Antibody Fv mutants modelled against an HxlR family transcriptional regulator

Target, an HxlR family transcriptional regulator: MDDIKDKYNTSIELALELIGGKWKMIILWHLSKGTKRFNELRKLLPNITQKMLTQQLRELEKDKLITRKVYAEVPPRVEYSSTKLGDDLQNILIDISKWSNEYAEIHNIEIENY

Starting Fv (HC, heavy chain; LC, light chain; each numbered sequentially): VH: EVQLVESGGGLVQPGGSLRLSCAASGFTNKNQRTHWVRQAPGKGLEWVGWISPKNGSTDYADSVKGRFTISADTSKNTAYLQMNSLRAEDTAVYYCARGDIDLEYWGQGTLVTVSS VL: DIQMTQSPSSLSASVGDRVTITCRASQDIRGWLAWYQQKPGKAPKLLIYSASSLQSGVPSRFSGSGSGTDFTLTISSLQPEDFATYYCQQQLTDRFTFGQGTKVEIK

Here is the predicted structure of the unmutated complex.
Amino acid sequence: MDDIKDKYNTSIELALELIGGKWKMIILWHLSKGTKRFNELRKLLPNITQKMLTQQLRELEKDKLITRKVYAEVPPRVEYSSTKLGDDLQNILIDISKWSNEYAEIHNIEIENY
Amino acid sequence: EVQLVESGGGLVQPGGSLRLSCAASGFTNKNQRTHWVRQAPGKGLEWVGWISPKNGSTDYADSVKGRFTISADTSKNTAYLQMNSLRAEDTAVYYCARGDIDLEYWGQGTLVTVSS
Amino acid sequence: DIQMTQSPSSLSASVGDRVTITCRASQDIRGWLAWYQQKPGKAPKLLIYSASSLQSGVPSRFSGSGSGTDFTLTISSLQPEDFATYYCQQQLTDRFTFGQGTKVEIK
């Protein structure tokens, strides 16, 4: 995805670059619950392709919202974790979730998992 | 206004059974789990278990697993806690509660006393 | 399951005092912690979620802080209506666990 620019018209536009799109907030939601391996994330995000998940994780790492750690094992174990900066988003993500649940209540939308 | 009301508490002998009900009113959100939380006299809160209204899945605290069963009747907006093989340590006020990541809504509780 | 340990188990304080209650998790729960208030004969009431977010309708004298394993609930100026028992709850897993409670008595 595109690099973060030096200037944005609004702070919301920066937020969209950092955590916008279909997958980034969902990845951050799951990583706010603890460290995950690539295949664990794939199972938590059904319908994401391996190529798309790789790209999303690369962008989140580049933006310093997550870290990637490789353990020297045979075969290598790769883990992803939320950074302090990524963890600062937890209260925001929870408030979005609470707002979305209220929206779902009003509009009779089913939510499978919380 | 949303409300949760527990019923069915009472005195029961050890080894006996009791069924509690949790009637929900004013909720339009059908996605939230219903939790049971109990509190022994003078003691703290203990999570008992939950049921998902969508698919009927459940989970239980180890202290009650195999003895307690949570069920729901979505047509009546009511969840149930079936308690079997009751022991003295099951004596508590039983609350039902609803929420996603925390318990925002609570009933007022129903007392279950297990005594000979 | 994640064990939650509160300290102190009880305390006495005067109206106007600053009160601090701590909660320790047996493992890293990041910011996934809630606080509840329970008055005698009443159901618990949610005060704080996500370690520091104040539930709607809760007075601003209540605040929460912490991450990882160590968390704090603070009442900046204790009021007579704050006589209650306070519980923490980990929100990390859907197998909820509570601290044993902290009873706050008004002197």

All structures and binding outcomes described here were predicted by computation, and none was measured.

(1) Lysine in place of LC Ser53, in CDR-L2, reduced predicted binding relative to the starting design, the first incumbent. The serine had hydrogen-bonded to Asn91 on a target helix. The mutant could not be placed reliably on the target, so its contacts were unknown, but a long, charged side chain may have fitted poorly where a small hydroxyl group had served.

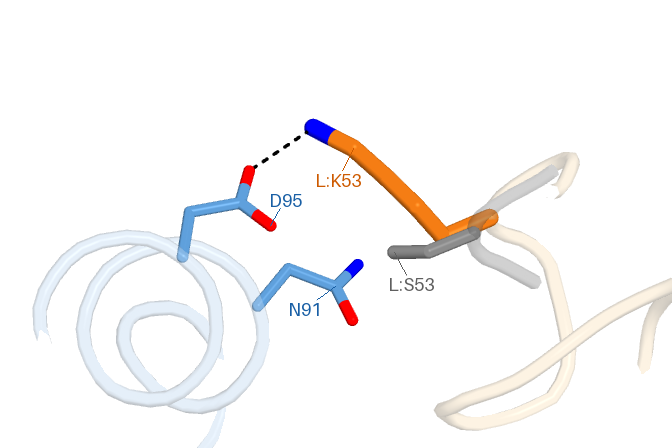
Lysine in place of LC Ser53 near target Asn91 and Asp95, with the old side chain gray, the new one orange and target residues blue. These views use one predicted model apiece and draw its polar contacts as dashes; a bond that most other predictions lack is treated as absent in the text.

(2) Tyrosine in place of LC Gly31, in CDR-L1, left predicted binding essentially unchanged. The ring lay against target Asp87, but the backbone hydrogen bonds from this position to target Gln90 and from LC Ser50 to target Asn91 disappeared. Gain and loss may have cancelled, and the incumbent stood.

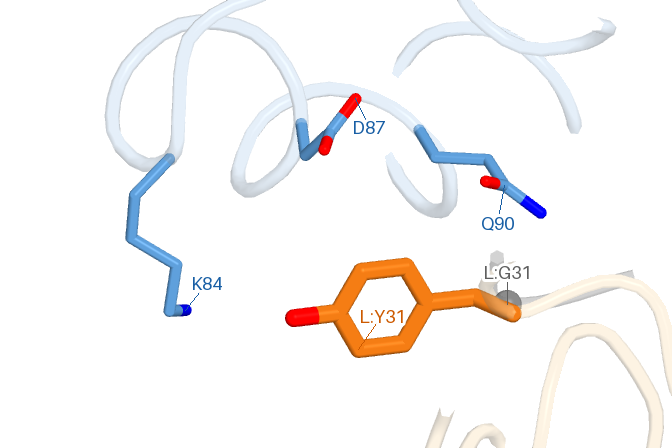
Tyrosine in place of LC Gly31, with target Lys84, Asp87 and Gln90.

(3) Tyrosine in place of LC Ser53 was disfavored by the calculation. As with lysine, no dependable pose emerged. That both a charged and an aromatic replacement fared worse suggested limited room beside target Asn91.

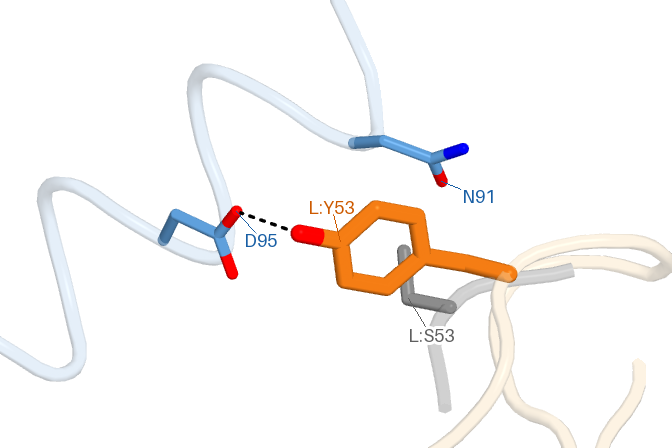
Tyrosine in place of LC Ser53, with target Asn91 and Asp95.

(4) A mutant with histidine in place of HC Lys54 (CDR-H2) and serine in place of LC Tyr49 (framework) was predicted to bind far more weakly. The lysine had formed salt bridges with target Glu110 and Glu112, while the tyrosine had rested against target Ile94 and Lys98 and hydrogen-bonded to Asp95. Histidine is shorter and mostly uncharged, and serine lacks the ring, so either edit could have been costly. The mutant's pose was too uncertain to interpret.

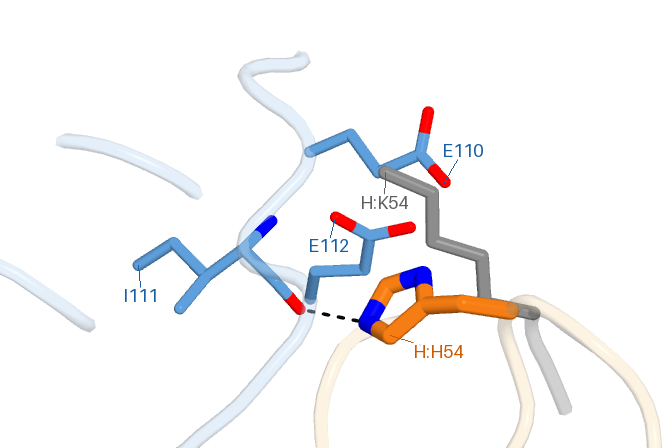
Histidine in place of HC Lys54, with target Glu110, Ile111 and Glu112.

(5) With threonine in place of LC Ser50, in CDR-L2, predicted binding was reduced. The serine had hydrogen-bonded to target Gln90 and Asn91. Threonine retains the hydroxyl, but its branch next to the backbone may have disturbed that geometry; without a trustworthy pose, this remained conjecture.

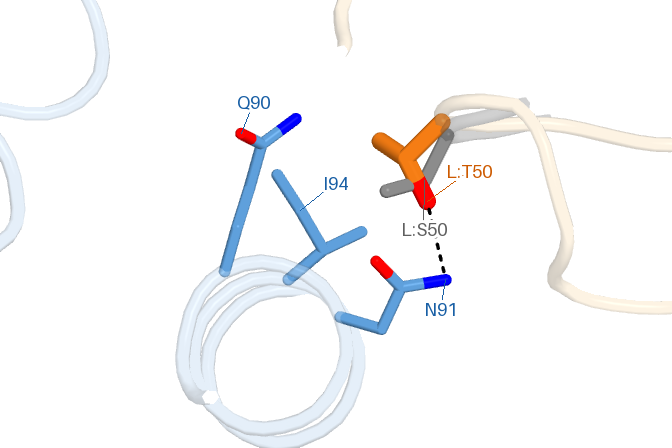
Threonine in place of LC Ser50, with target Gln90, Asn91 and Ile94.

(6) Lysine in place of HC Thr28, in CDR-H1, made no appreciable difference to predicted binding. Hydrogen bonds to target Glu105 gave way to packing against Glu105 and Asn108, and HC Lys54 lost its salt bridge to target Glu112. The added positive charge formed no salt bridge of its own, and the edit was not kept.

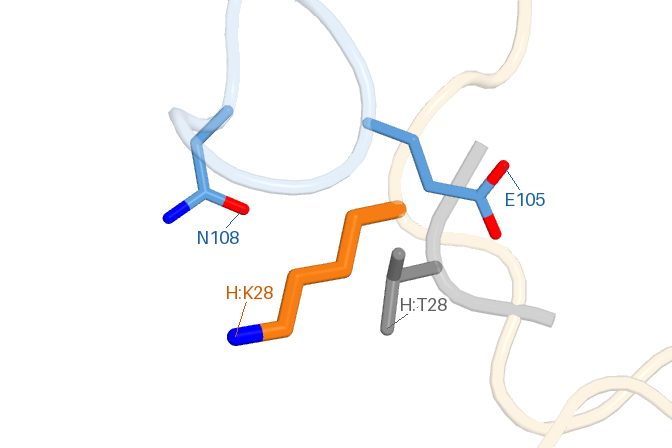
Lysine in place of HC Thr28, with target Glu105 and Asn108.

(7) Histidine in place of HC Gln32, in CDR-H1, improved predicted binding, and this mutant became the incumbent. The glutamine had made no persistent contact with the target. The histidine only grazed target Asn101, and the salt bridge from HC Lys54 to target Glu112 was lost, so the contacts did not account for the gain.

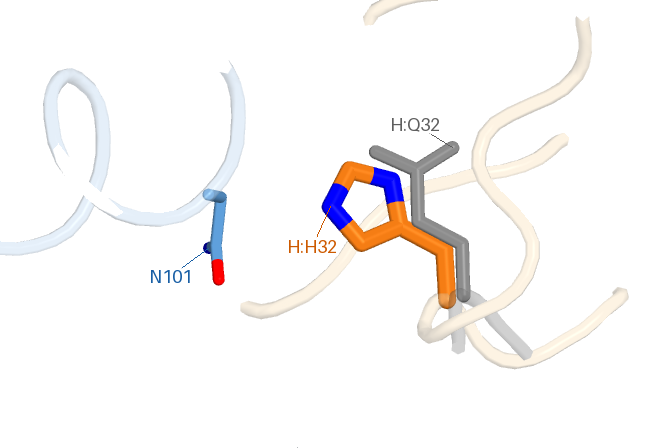
Histidine in place of HC Gln32, with target Asn101.

(8) Tyrosine in place of LC Ser50 was favored by the calculation and carried forward alongside HC His32. The serine's hydrogen bonds were exchanged for packing across target Gln90, Asn91 and Ile94. The LC Gln91 backbone gained a hydrogen bond to target Lys33, whereas LC Gly31 lost its bond to target Gln90 and LC Tyr49 its packing against target Asp95. A broad, flat ring covering the helix face plausibly outweighed the polar contacts given up.

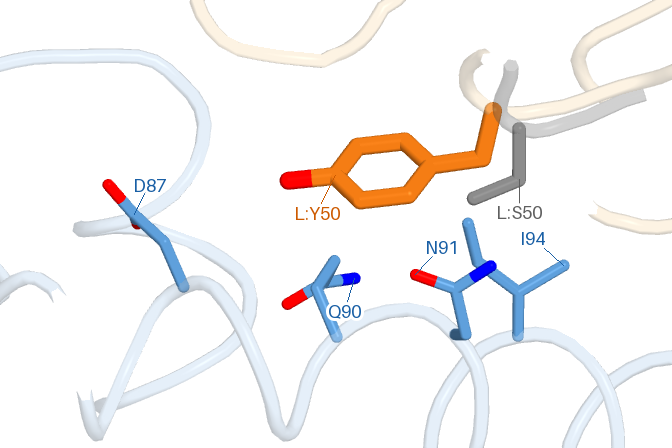
Tyrosine in place of LC Ser50, with target Asp87, Gln90, Asn91 and Ile94.

(9) Leucine in place of HC Asp100 (CDR-H3), together with serine in place of LC Tyr50, reduced predicted binding. The leucine extended the aspartate's contact with target Tyr114 to Ser97 and Asn101. The serine recovered its hydrogen bonds to target Gln90 and Asn91, and HC Asn31 and His32 formed new ones to target Asn101. Removal of the previously favored ring probably outweighed these additions, although the leucine's own effect was unresolved.

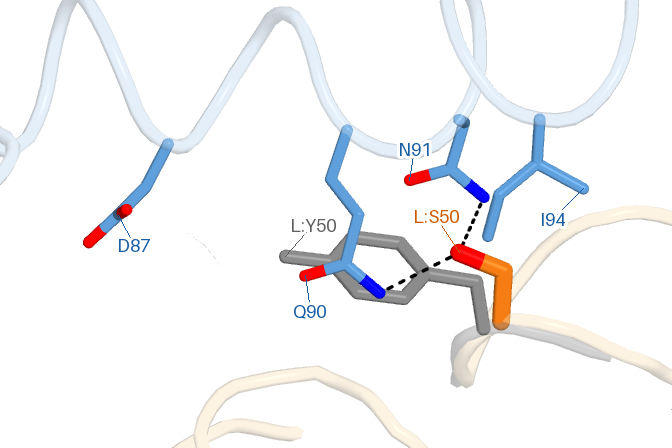
Serine in place of LC Tyr50, with target Asp87, Gln90, Asn91 and Ile94.

(10) The mutant with serine in place of HC Asn31, in CDR-H1, was predicted to bind more weakly. The asparagine had hydrogen-bonded to the backbone of target Ile109 and Ile111, in the C-terminal loop, and its own backbone had bonded to target Tyr114. Of these bonds, serine kept only that to Ile111. An amide both donates and accepts hydrogen bonds, and the shorter hydroxyl apparently could not span the same stretch of backbone.

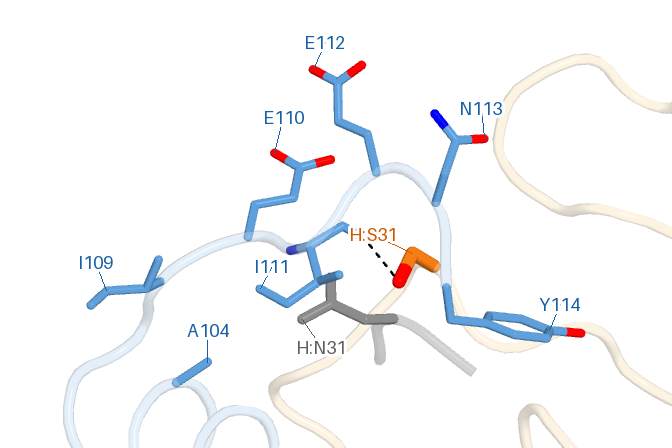
Serine in place of HC Asn31, with target Ala104 and Ile109 through Tyr114.

(11) Predicted binding was about the same with serine in place of HC Thr28. In the incumbent, the threonine made only glancing contact with target Glu105. The serine hydrogen-bonded to that residue, and LC Arg30 gained bonds to the backbone of target Ser32 and Ser82. These extra bonds brought no evident benefit, and the edit was set aside.

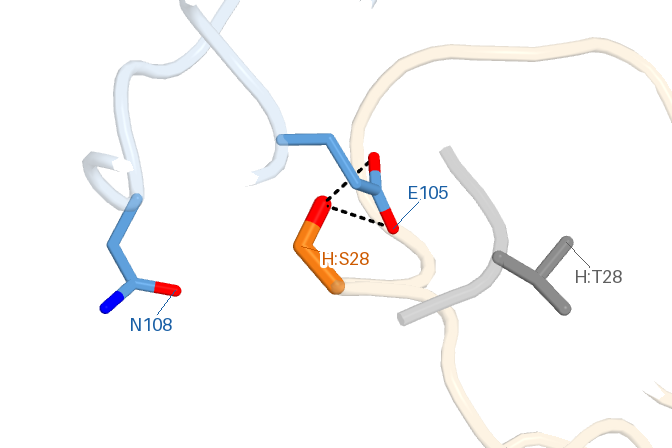
Serine in place of HC Thr28, with target Glu105 and Asn108 and the old binder superposed on the new pose.

(12) With lysine in place of HC Thr28 and tryptophan in place of HC Asn29, the mutant was predicted to bind more tightly and became the incumbent. The lysine lay along target Glu105, Asn108 and Ile109, hydrogen-bonding to Asn108 and, through its backbone, to Glu105. The tryptophan gave up the asparagine's contact with Glu105 and found no lasting replacement, while LC Ser53 lost its bond to target Asn91. Lysine alone had been neutral in an earlier background, so the tryptophan may have helped by shaping CDR-H1, but neither edit could be credited separately.

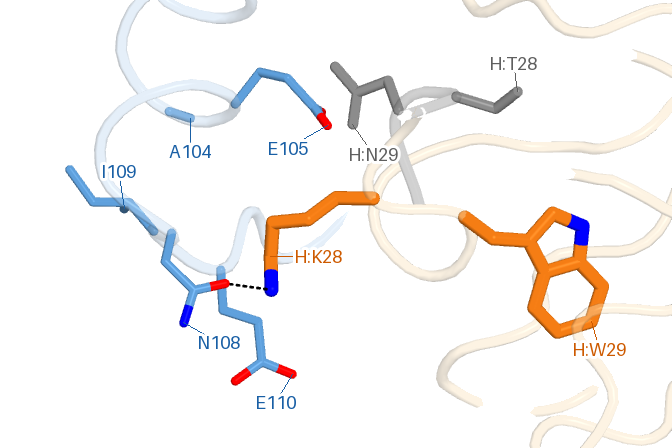
Lysine and tryptophan in place of HC Thr28 and Asn29, with target Ala104, Glu105, Asn108, Ile109 and Glu110 and the old binder superposed on the new pose.

(13) Alanine in place of HC Asp100, combined with methionine in place of LC Tyr49, greatly reduced predicted binding. The alanine met target Asn101 and Tyr114, where the aspartate had only brushed Asn101. The methionine still touched target Lys98 but lacked the tyrosine's packing against Ile94 and hydrogen bond to Asp95. HC Lys28 also lost its packing against target Asn108. Loss of the ring and its hydroxyl was the likelier cause, though the edits were not separated.

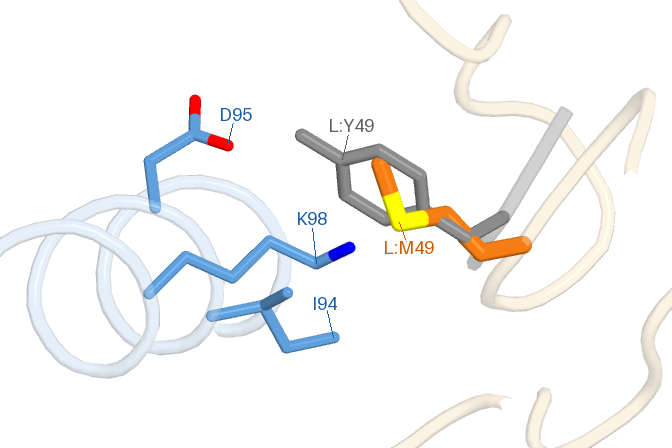
Methionine in place of LC Tyr49, with target Ile94, Asp95 and Lys98.

(14) Threonine in place of LC Ser53 was neither favored nor disfavored by the calculation, and the incumbent remained. The serine now made only faint contact with target Asn91, and the threonine did likewise with Asn91 and Asp95. Its tolerance, unlike that of lysine or tyrosine, was consistent with a site suited to small side chains.

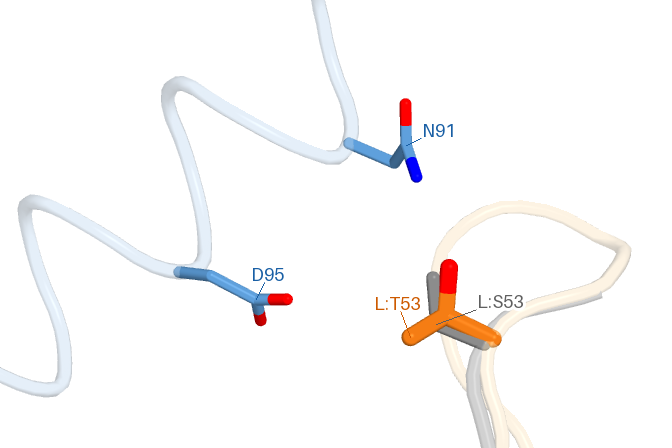
Threonine in place of LC Ser53, with target Asn91 and Asp95.

(15) Leucine in place of LC Tyr50 was strongly disfavored by the calculation. It touched the same target residues, Gln90, Asn91 and Ile94, and added a backbone hydrogen bond to Asn91. Elsewhere, HC Ile101 reached target Trp29, while HC Lys28 lost its packing against target Glu105. These changes did not explain so large a drop; a branched aliphatic group may have matched this partly polar surface less well than a flat ring.

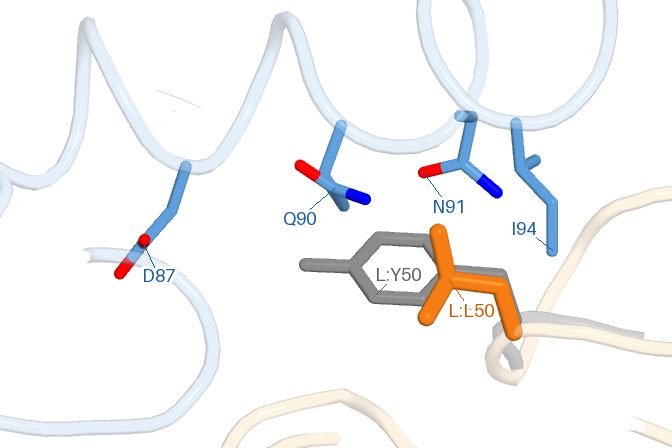
Leucine in place of LC Tyr50, with target Asp87, Gln90, Asn91 and Ile94.

(16) Predicted binding was sharply reduced by leucine in place of HC Asp102 (CDR-H3) with asparagine in place of LC Tyr49. The aspartate's salt bridge to target Lys98 vanished, and the leucine made no stable contact. The asparagine merely skimmed target Asn91, Ile94 and Lys98, without the bond to Asp95. A new hydrogen bond from LC Gln55 to target Lys98 evidently did not compensate for that lysine losing both a charged partner and an aromatic neighbor.

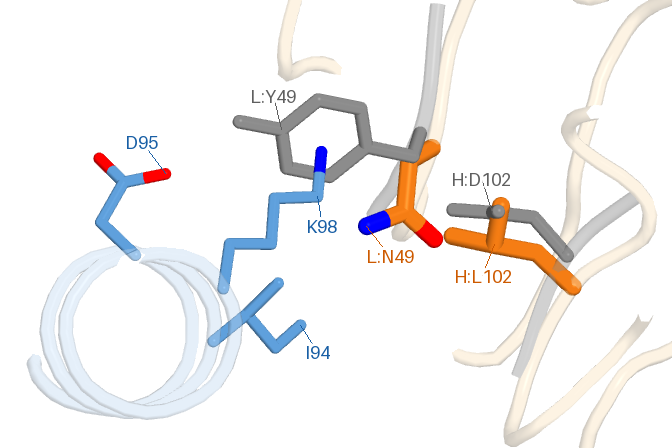
Asparagine in place of LC Tyr49 and leucine in place of HC Asp102, with target Ile94, Asp95 and Lys98.

(17) Threonine in place of HC Ser52, in CDR-H2, left predicted binding effectively unchanged and was not retained. The serine had no sustained target contact, and the threonine just reached target Tyr114, suggesting a peripheral position with room for an added methyl group.

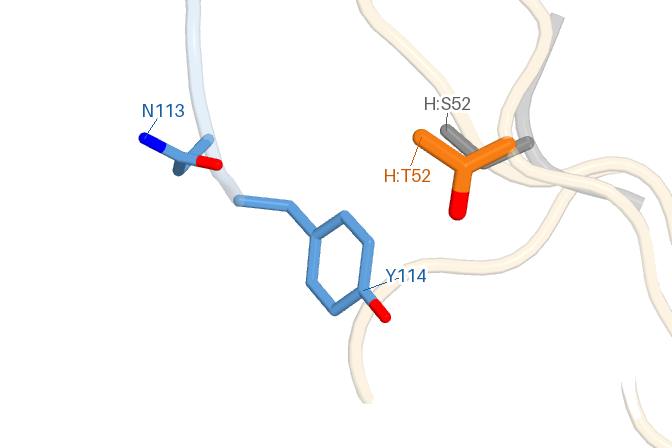
Threonine in place of HC Ser52, with target Asn113 and Tyr114.

The best design overall was mutant 12, which carried HC Lys28, Trp29 and His32 and LC Tyr50. Its interface was modelled with confidence, and its predicted binding was greatly improved over the start.

Final Fv: VH: EVQLVESGGGLVQPGGSLRLSCAASGFKWKNHRTHWVRQAPGKGLEWVGWISPKNGSTDYADSVKGRFTISADTSKNTAYLQMNSLRAEDTAVYYCARGDIDLEYWGQGTLVTVSS VL: DIQMTQSPSSLSASVGDRVTITCRASQDIRGWLAWYQQKPGKAPKLLIYYASSLQSGVPSRFSGSGSGTDFTLTISSLQPEDFATYYCQQQLTDRFTFGQGTKVEIK

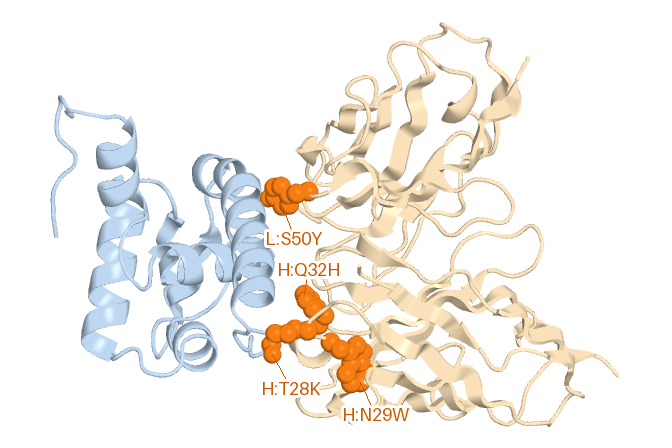
The whole final complex, with the target pale blue, the binder pale orange and side chains that differ from the start as orange spheres.

Taken together, the predictions favored aromatic coverage of the target helix running from Asp87 to Lys98. LC Tyr50 lay over Gln90, Asn91 and Ile94, flanked by LC Trp32, LC Tyr49 and HC Ile101, all of which also met Ile94. Opposite charges paired around this patch: HC Asp102 and Glu104 with target Lys98, and LC Arg30 with target Asp87. LC Trp32, Gln91 and Leu92 engaged target Ser32 or Lys33. At the target's C-terminal loop, the favored design offered an amide at HC 31 for the exposed backbone and a lysine at HC 54 for Glu110 and Glu112. HC His32 and the pair of HC Lys28 and Trp29 were also favored, for less clear reasons.

The predictions argued against long or bulky residues at LC 53, threonine or leucine at LC 50, and shortening HC Asn31 to serine. Every mutant lacking LC Tyr49 was strongly disfavored, although each carried a second edit, so that tyrosine, HC Lys54 and HC Asp102 were prudent to keep without having been tested singly. Additional hydrogen bonds alone were an unreliable guide to predicted binding.